Designing a minibinder against a bacterial mobilisation domain-containing protein

The target is a bacterial mobilisation domain-containing protein.

Target sequence: MEKKYTITLRLSYDQFAWLGALCRRSKQTQSAVIRSLIENGTVRERITKEHIHIIRQLIGESTNLNQLAKQANTYGFFAVAKRCEKMAQHINQLIKQLKDDR

Starting binder sequence: DDNDAIFKEFLLNLQLFYIMAKVLKFIIDRMSDSSIKKKLKKKAEKAMKMTEEYKKKIEDSDGSDEENDKLQKMGNKIFDAYMEIFDELAEN

Predicted structure:
């Protein structure tokens, strides 16, 4: 039962109230609840800059596809235009997934 | 000119395939190391090799109906190869 490391943190009112509710429901001390959350919880990875970079690249390629589709339609190359549209649909899905942070 | 139009269609397909390859490489390089990443990377490399063969065949084409038929079939195969990878990415 030896605890070797100490942390000190400040909580907002809402955070402290929620911690109190967890303690009452579990019949555990604040320390025990915090340890359980550390052992069983996860922290959302901070990859916001990487997500923005990826989204910008995908938007750029979607723009290139729209230009290709326009050229293909101008020349009557409907198979190429349809391929471009299908690929753009997949890119838009990837952008939505990155924005939803799934 | 009909032959010029057909040649332009092949070049537009080639541009599309390079965009598809660029997106796949960008996404796959950022995946966590896994058996799925290795599988998709191998499929992407194969599709990219087919794309380079397509480019060379376009450049060397004599413009005959026979060569144009071969290039159209190659384009279909290459597009399907890339789309298979994108479909697997959407599932994972």
């Amino acid at each position: 039962m030896e605890k070797k490391y100490t942390i000190t943190l400040r909580l907002s009112y809402d955070q402290f109230a929620w911690l109190g509710a967890l303690c009452r429901r579990s019949k555990q001390t604040q320390s025990a609840v915090i340890r359980s959350l550390i052992e069983n919880g996860t922290v959302r990875e901070r990859i916001t800059k990487e997500h923005i970079h990826i989204i910008r690249q995908l938007i750029g390629e979607s723009t290139n596809l729209n230009q290709l589709a326009k050229q293909a339609n101008t020349y009557g190359f409907f198979a190429v235009a349809k391929r471009c549209e299908k690929m753009a649909q997949h890119i838009n899905q990837l952008i939505k997934q990155l924005k939803d942070d799934r | 000119d009909d032959n010029d139009a057909i040649f332009k269609e092949f070049l537009l397909n080639l541009q599309l395939f390079y965009i598809m390859a660029k997106v796949l490489k960008f996404i796959i390089d950022r995946m966590s190391d896994s058996s799925i990443k290795k599988k998709l990377k191998k499929k992407a490399e194969k599709a990219m090799k087919m794309t380079e063969e397509y480019k060379k065949k376009i450049e060397d084409s004599d413009g005959s109906d026979e060569e144009n038929d071969k290039l159209q079939k190659m384009g279909n195969k290459i597009f399907d190869a890339y789309m298979e990878i994108f479909d697997e990415l959407a599932e994972n």

Every structure and outcome here comes from computational prediction, and none has been measured in the laboratory.

1. In the binder's first helix, Lys8 lies against the target's Tyr75 and Phe77, and Leu16 against its Arg83 and Cys84. How does K8I/L16I compare with the parent, meaning the best design so far? Predicted affinity falls, and the candidate is dropped. Of those partners, Ile8 keeps only Phe77 and Ile16 only Cys84, while binder Leu12 trades target Ala72 for Val80. Isoleucine branches close to the backbone and may fit these sites less well, though either replacement could be responsible.

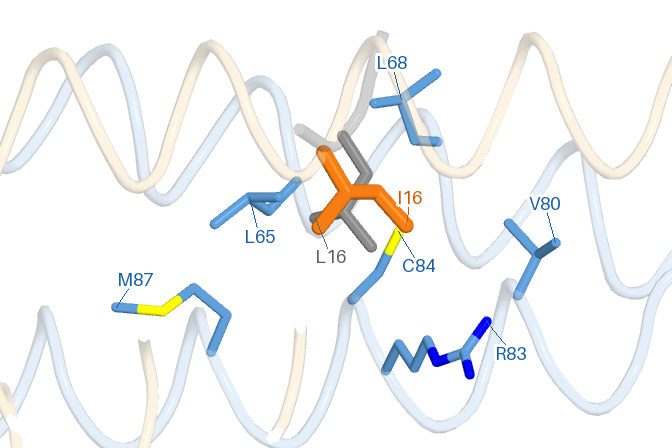
L16I beside target Arg83 and Cys84, with the old side chain in gray, the new one in orange and target residues in blue. Dashes in these pictures mark polar contacts in a single prediction; the text counts only contacts that most of the models share.

2. Binder Arg30, at the far end of that helix, forms a salt bridge with target Glu50 and touches Ile54. What does R30K do? Predicted affinity holds about level, so the parent stays. Lys30 still meets Ile54 but loses the bridge; binder Phe26 leaves Ile54, and binder Val23 gains target Leu58. The bridge seems to contribute little, as is common for charge pairs at the edge of an interface.

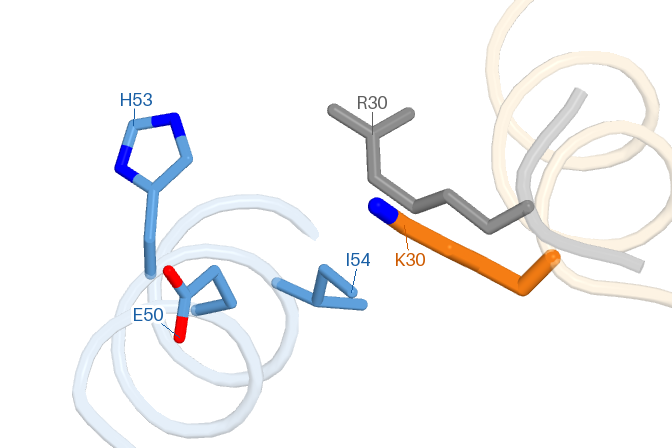
R30K with target Glu50, His53 and Ile54.

3. What happens when L16F puts an aromatic ring where the binder's leucine meets target Arg83 and Cys84? The candidate loses predicted affinity and is set aside. Phe16 reaches target Leu65 and keeps Cys84 but gives up Arg83. Binder Asn13 also loses its hydrogen bond to Arg83, and binder Lys8 its contact with target Phe77. The ring is probably the wrong shape for a space that leucine fits.

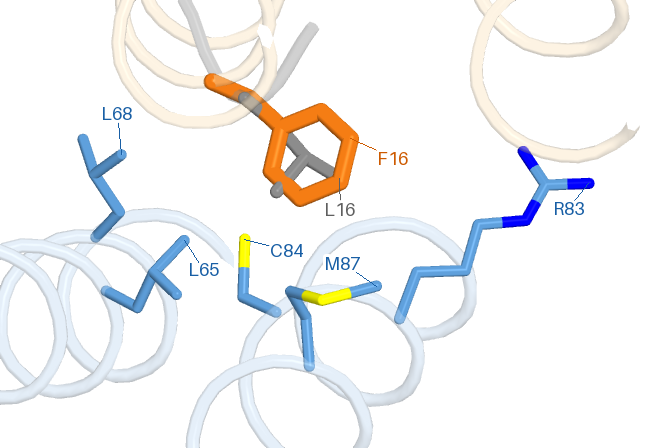
L16F among target Leu65, Leu68, Arg83, Cys84 and Met87.

4. Leu12, on the binder's first helix, nestles against target Gln71, Ala72 and Phe77. How does L12G fare? Predicted affinity falls, and leucine is retained. Gly12 only grazes target Leu68 and Val80, while binder Ala5 and Lys8 lose target Phe77 and Tyr75, respectively. Removing the side chain likely leaves a gap in the nonpolar packing, and glycine's flexibility may also loosen the helix.

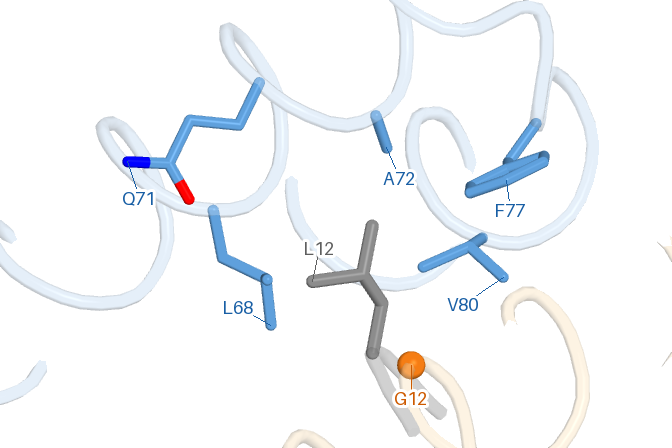
L12G with target Leu68, Gln71, Ala72, Phe77 and Val80.

5. Binder Ala5 touches Phe77 in a target loop, and binder Arg30 engages target Glu50 and Ile54. What follows from A5P/R30H? There is no clear change in predicted affinity, and neither replacement is kept. Pro5 maintains the Phe77 contact, and His30 stays against Ile54 without a salt bridge. Proline is perhaps tolerated because it sits near the start of the helix, and the bridge to Glu50 again looks dispensable.

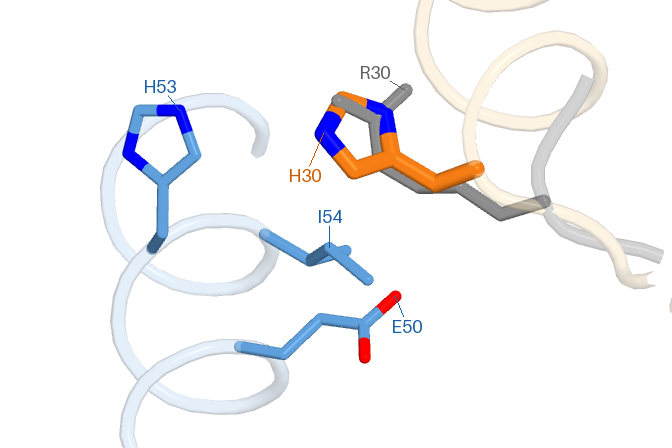
R30H near target Glu50, His53 and Ile54.

6. Val23, in the binder's first helix, rests against target Glu61. What is the effect of enlarging it through V23Y? Predicted affinity falls, leaving the parent in place. Tyr23 contacts target Leu58, Met87, Ile91 and Leu94, but both it and binder Ile19 lose touch with Glu61. A wider reach need not mean a better fit: the ring may crowd the helices or bring its hydroxyl into nonpolar surroundings.

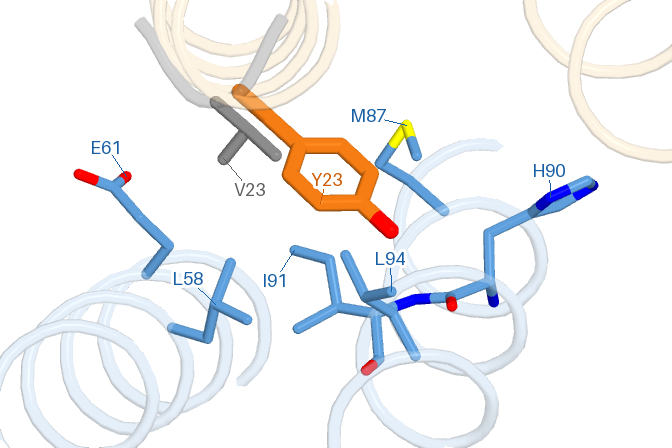
V23Y among target Leu58, Glu61, Met87, Ile91 and Leu94.

7. One turn farther along, binder Ile27 only brushes target Leu94. Does I27L, a switch between isomers, make a difference? Predicted affinity rises, and this candidate becomes the parent. Leu27 has similarly slight contact with Leu94, and binder Lys8 loses target Tyr75, so the contacts do not explain the gain. One possibility is that leucine, which favors helices more than isoleucine does, steadies this stretch.

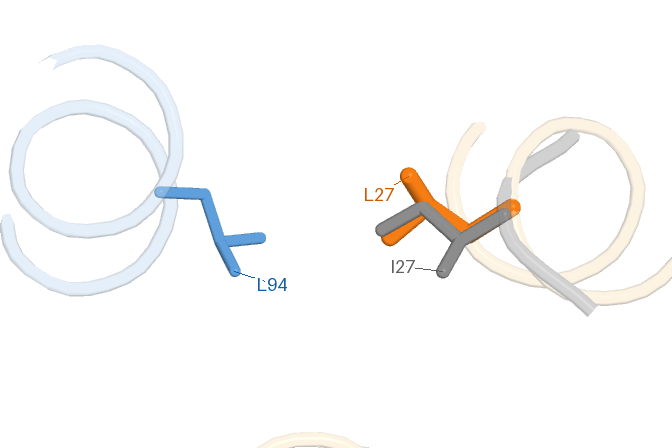
I27L next to target Leu94.

8. Binder Leu16 meets target Arg83 and Cys84, while Ile19 on the same helix meets target Glu61, Asn64 and Leu65. How does L16M/I19L compare with the new parent? Its predicted affinity is lower, and it is discarded. Met16 keeps the same partners, but Leu19 loses Glu61. Some nonpolar contacts appear elsewhere, while binder Asn13 loses its hydrogen bond to Arg83 and binder Phe79 parts from target Lys86. This central region seems sensitive to side-chain shape, although the two replacements cannot be judged separately.

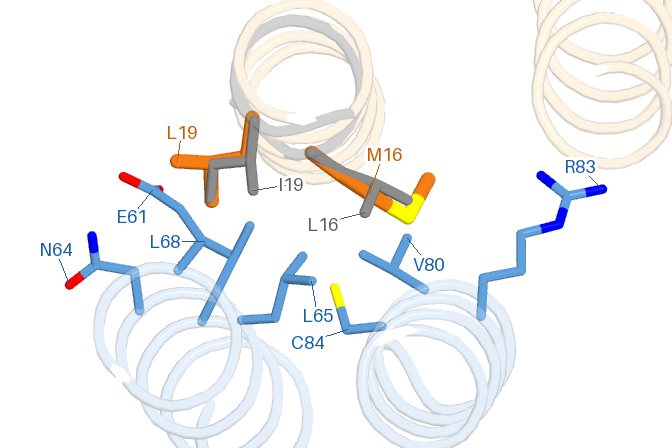
L16M/I19L with target Glu61, Asn64, Leu65, Arg83 and Cys84.

9. On the binder's third helix, Phe79 lies against target Arg83 and Lys86. What comes of F79V? Predicted affinity falls, so phenylalanine stays. Val79 reaches Arg83 but not Lys86, and new contacts from binder Lys8 to target Tyr75 and binder Val23 to target Met87 do not compensate. Arginine and lysine have long hydrocarbon stems, which a broad ring probably covers better than valine can.

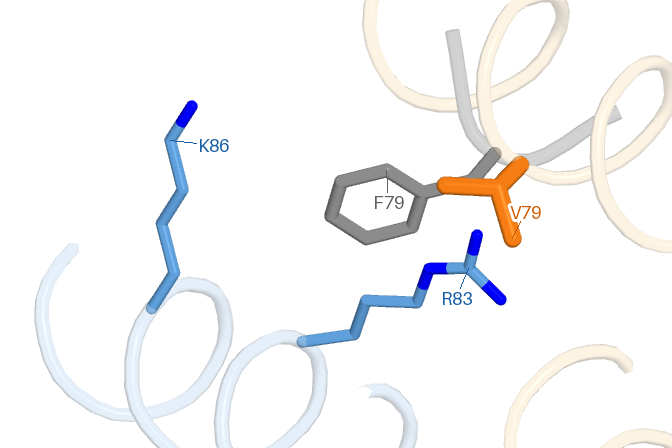
F79V beside target Arg83 and Lys86.

10. Binder Ala5 touches target Phe77, and binder Asn13 makes a hydrogen bond to target Arg83. What happens when A5L/N13F makes both first-helix sites more hydrophobic? The result is a rise in predicted affinity, and both replacements pass into the parent. Leu5 stays on Phe77, while Phe13 exchanges the hydrogen bond for packing against target Ala79, Val80 and Arg83. Binder Lys8 also regains target Tyr75. Covering more nonpolar surface may account for the gain, but neither replacement can be credited alone.

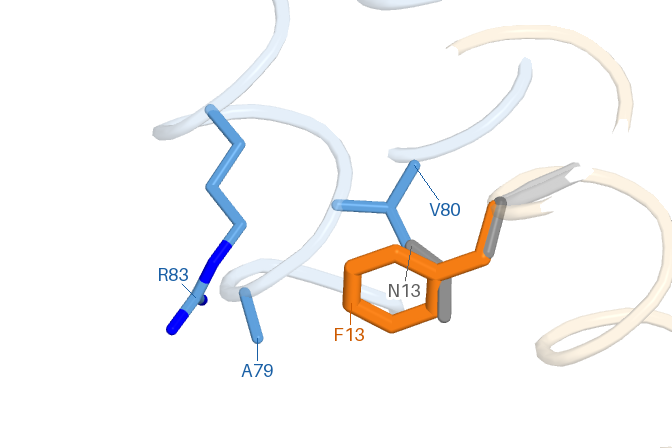
N13F with target Ala79, Val80 and Arg83.

11. Lys22, in the binder's first helix, lies alongside target Glu61 and forms a salt bridge with it. How does K22M, with an uncharged side chain of similar size, perform? Predicted affinity falls sharply, and the candidate is rejected. Met22 hardly reaches Glu61, and binder Ile19 loses target Asn64. The size of the drop suggests that this charge pair matters far more than the one at binder position 30.

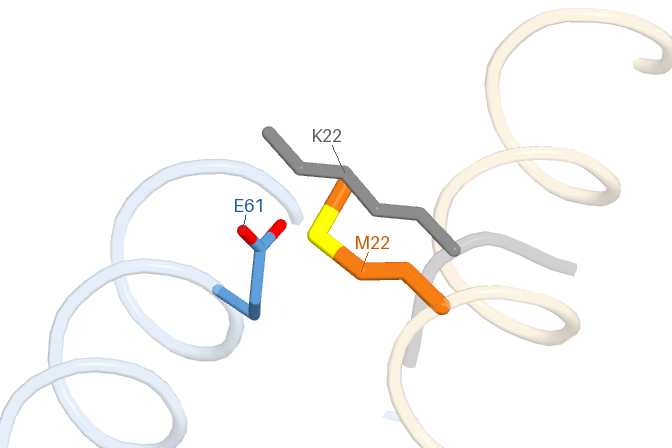
K22M next to target Glu61.

12. The parent still pairs its Lys22 with target Glu61. What about K22R, which offers a different positive group? Here predicted affinity rises, and Arg22 is carried forward. It preserves the salt bridge, though without lysine's packing against Glu61. Arginine's flat guanidinium group may meet the carboxylate with better hydrogen-bond geometry. Together with the methionine result, this points to charge as the main requirement here.

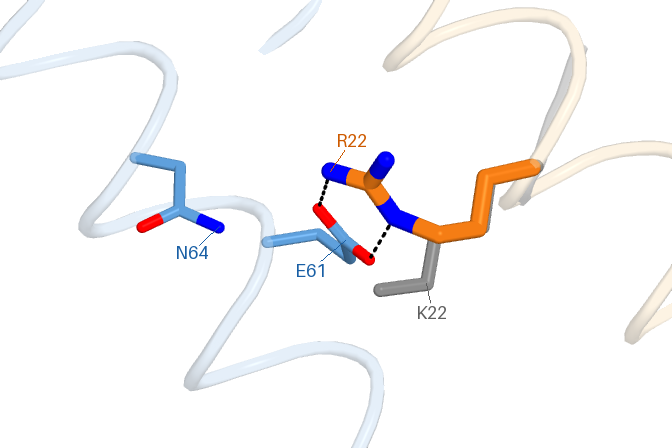
K22R with target Glu61 and Asn64.

13. Lys70, on the binder's third helix, has no lasting contact with the target. Does reversing its charge with K70E matter? Predicted affinity is essentially unchanged, and the parent keeps lysine. Glu70 also stays clear of the target, which is presumably why even a charge reversal has so little effect.

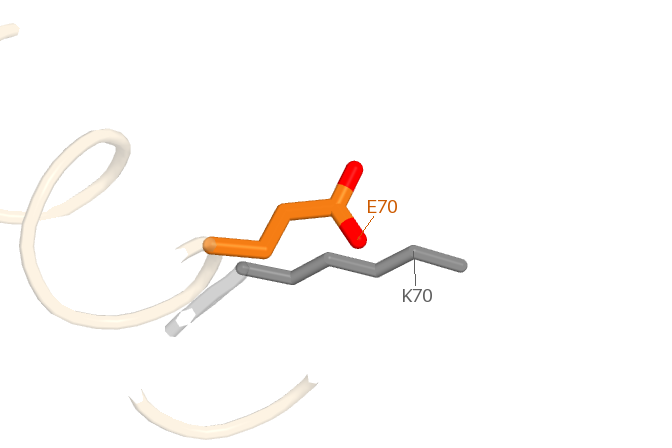
K70E, with no target residue close enough to be drawn.

14. Binder Tyr18 sits beside Ile19 in the first helix but makes no consistent target contact. What does Y18Q change? It leaves predicted affinity about where it was and is not adopted. Gln18 likewise finds no steady partner. Elsewhere, binder Met83 meets target Lys86 and binder Asp87 forms a hydrogen bond to target His90, without evident benefit. Position 18 probably points away from the binding surface.

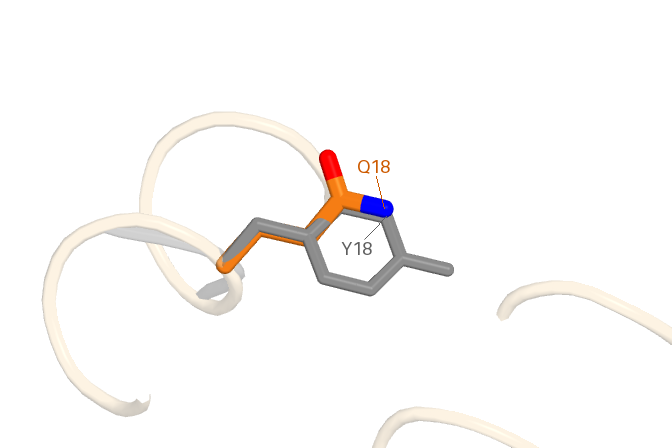
Y18Q, with no target residue near enough to show.

15. The ring of binder Phe79 spans target Arg83 and Lys86. What results when F79Y adds a hydroxyl? Predicted affinity falls, and Phe79 remains. Tyr79 keeps Arg83 but loses Lys86, as valine did. The hydroxyl may shift the ring or be costly to shield from water. With both a smaller and a more polar residue doing worse, the site appears to prefer a large, wholly nonpolar side chain.

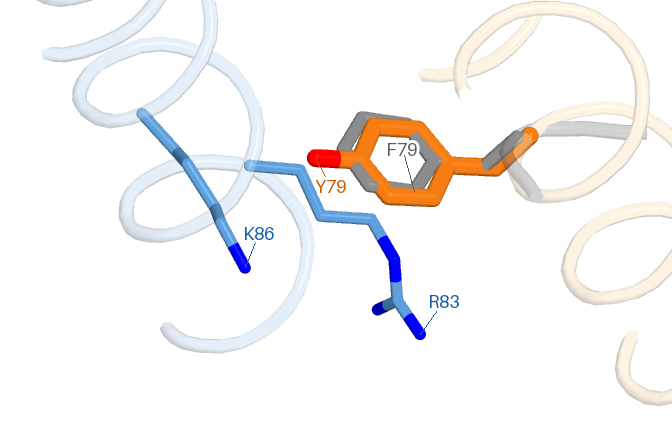
F79Y beside target Arg83 and Lys86.

16. In the binder's first helix, Met20 contacts target Met87 and Val23 contacts target Glu61. How does M20R/V23A turn out? Predicted affinity falls steeply, and the parent stands. The candidate cannot be placed reliably on the target, so its contacts are unknown. Arg20 may force a charge against nonpolar Met87, near the target's positive Arg83 and Lys86, while Ala23 may leave a gap. Either or both could cause the loss.

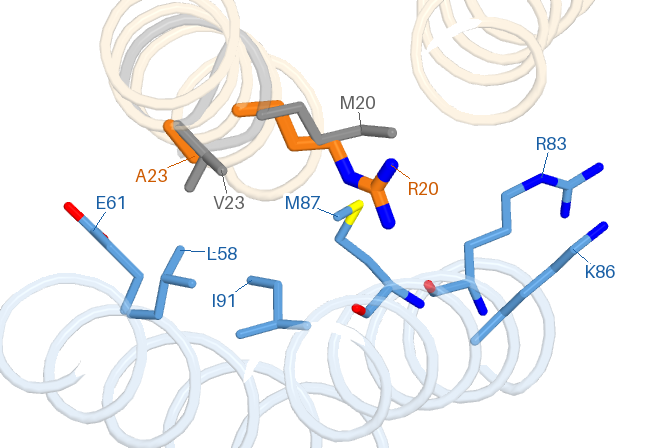
M20R/V23A laid onto the earlier design's pose, with target Glu61, Arg83, Lys86 and Met87.

17. Binder Phe13 covers target Ala79, Val80 and Arg83. What is the effect of F13L? Predicted affinity scarcely moves, so the parent keeps Phe13. Leu13 only skims Val80 and Arg83. Binder Met83 takes over contact with target Lys86 from binder Phe79, and binder Asp87 gains a hydrogen bond to target His90. The ring at position 13 thus seems unnecessary: leucine may be hydrophobic enough, or the earlier gain may owe more to Leu5.

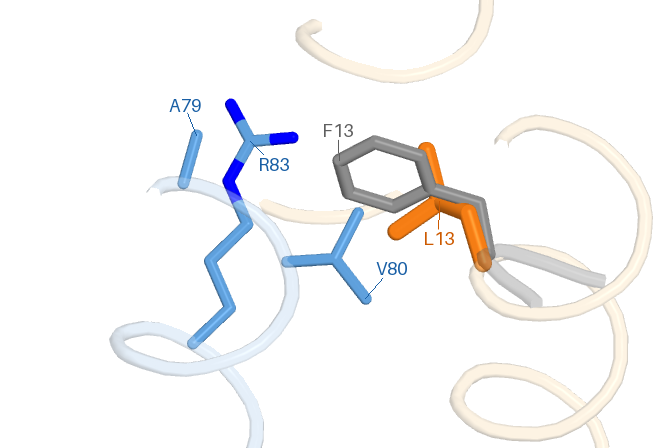
F13L with target Ala79, Val80 and Arg83.

The best design overall is candidate 12, which carries A5L/N13F/K22R/I27L. Its predicted affinity is far above that of the starting binder, and its interface is modelled with confidence.

Final binder sequence: DDNDLIFKEFLLFLQLFYIMARVLKFLIDRMSDSSIKKKLKKKAEKAMKMTEEYKKKIEDSDGSDEENDKLQKMGNKIFDAYMEIFDELAEN

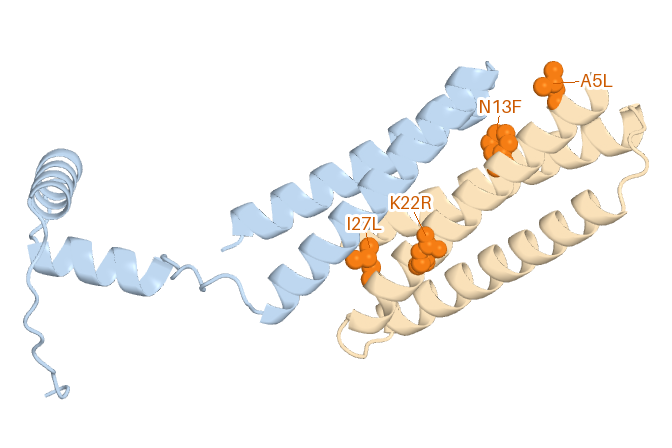
The whole final complex, with the target in pale blue, the binder in pale orange and the side chains that differ from the start as orange spheres.

The predictions favor a binder that lays a mostly nonpolar helix face along the target's helices, with a positive residue at binder position 22 to pair with target Glu61. Arginine does best there, ahead of lysine and far ahead of methionine. Along that face they favor Leu12 against target Ala72 and Phe77, and Leu16 against target Arg83 and Cys84. Binder Ile19, Met20 and Val23 are also best kept, although the first two were changed only alongside other residues. On the third helix, Phe79 is the preferred partner for target Arg83 and Lys86.

Around this core, predicted affinity benefits from leucine at binder position 27 and from larger hydrophobic residues at positions 5 and 13 taken together, with phenylalanine or leucine serving at 13. Binder positions 18, 30 and 70 tolerate the replacements tried. The predictions argue against removing the charge at 22, placing glycine at 12, putting aromatic rings at 16 or 23, shrinking Phe79 or giving it a hydroxyl, and combining a positive charge at 20 with a smaller residue at 23.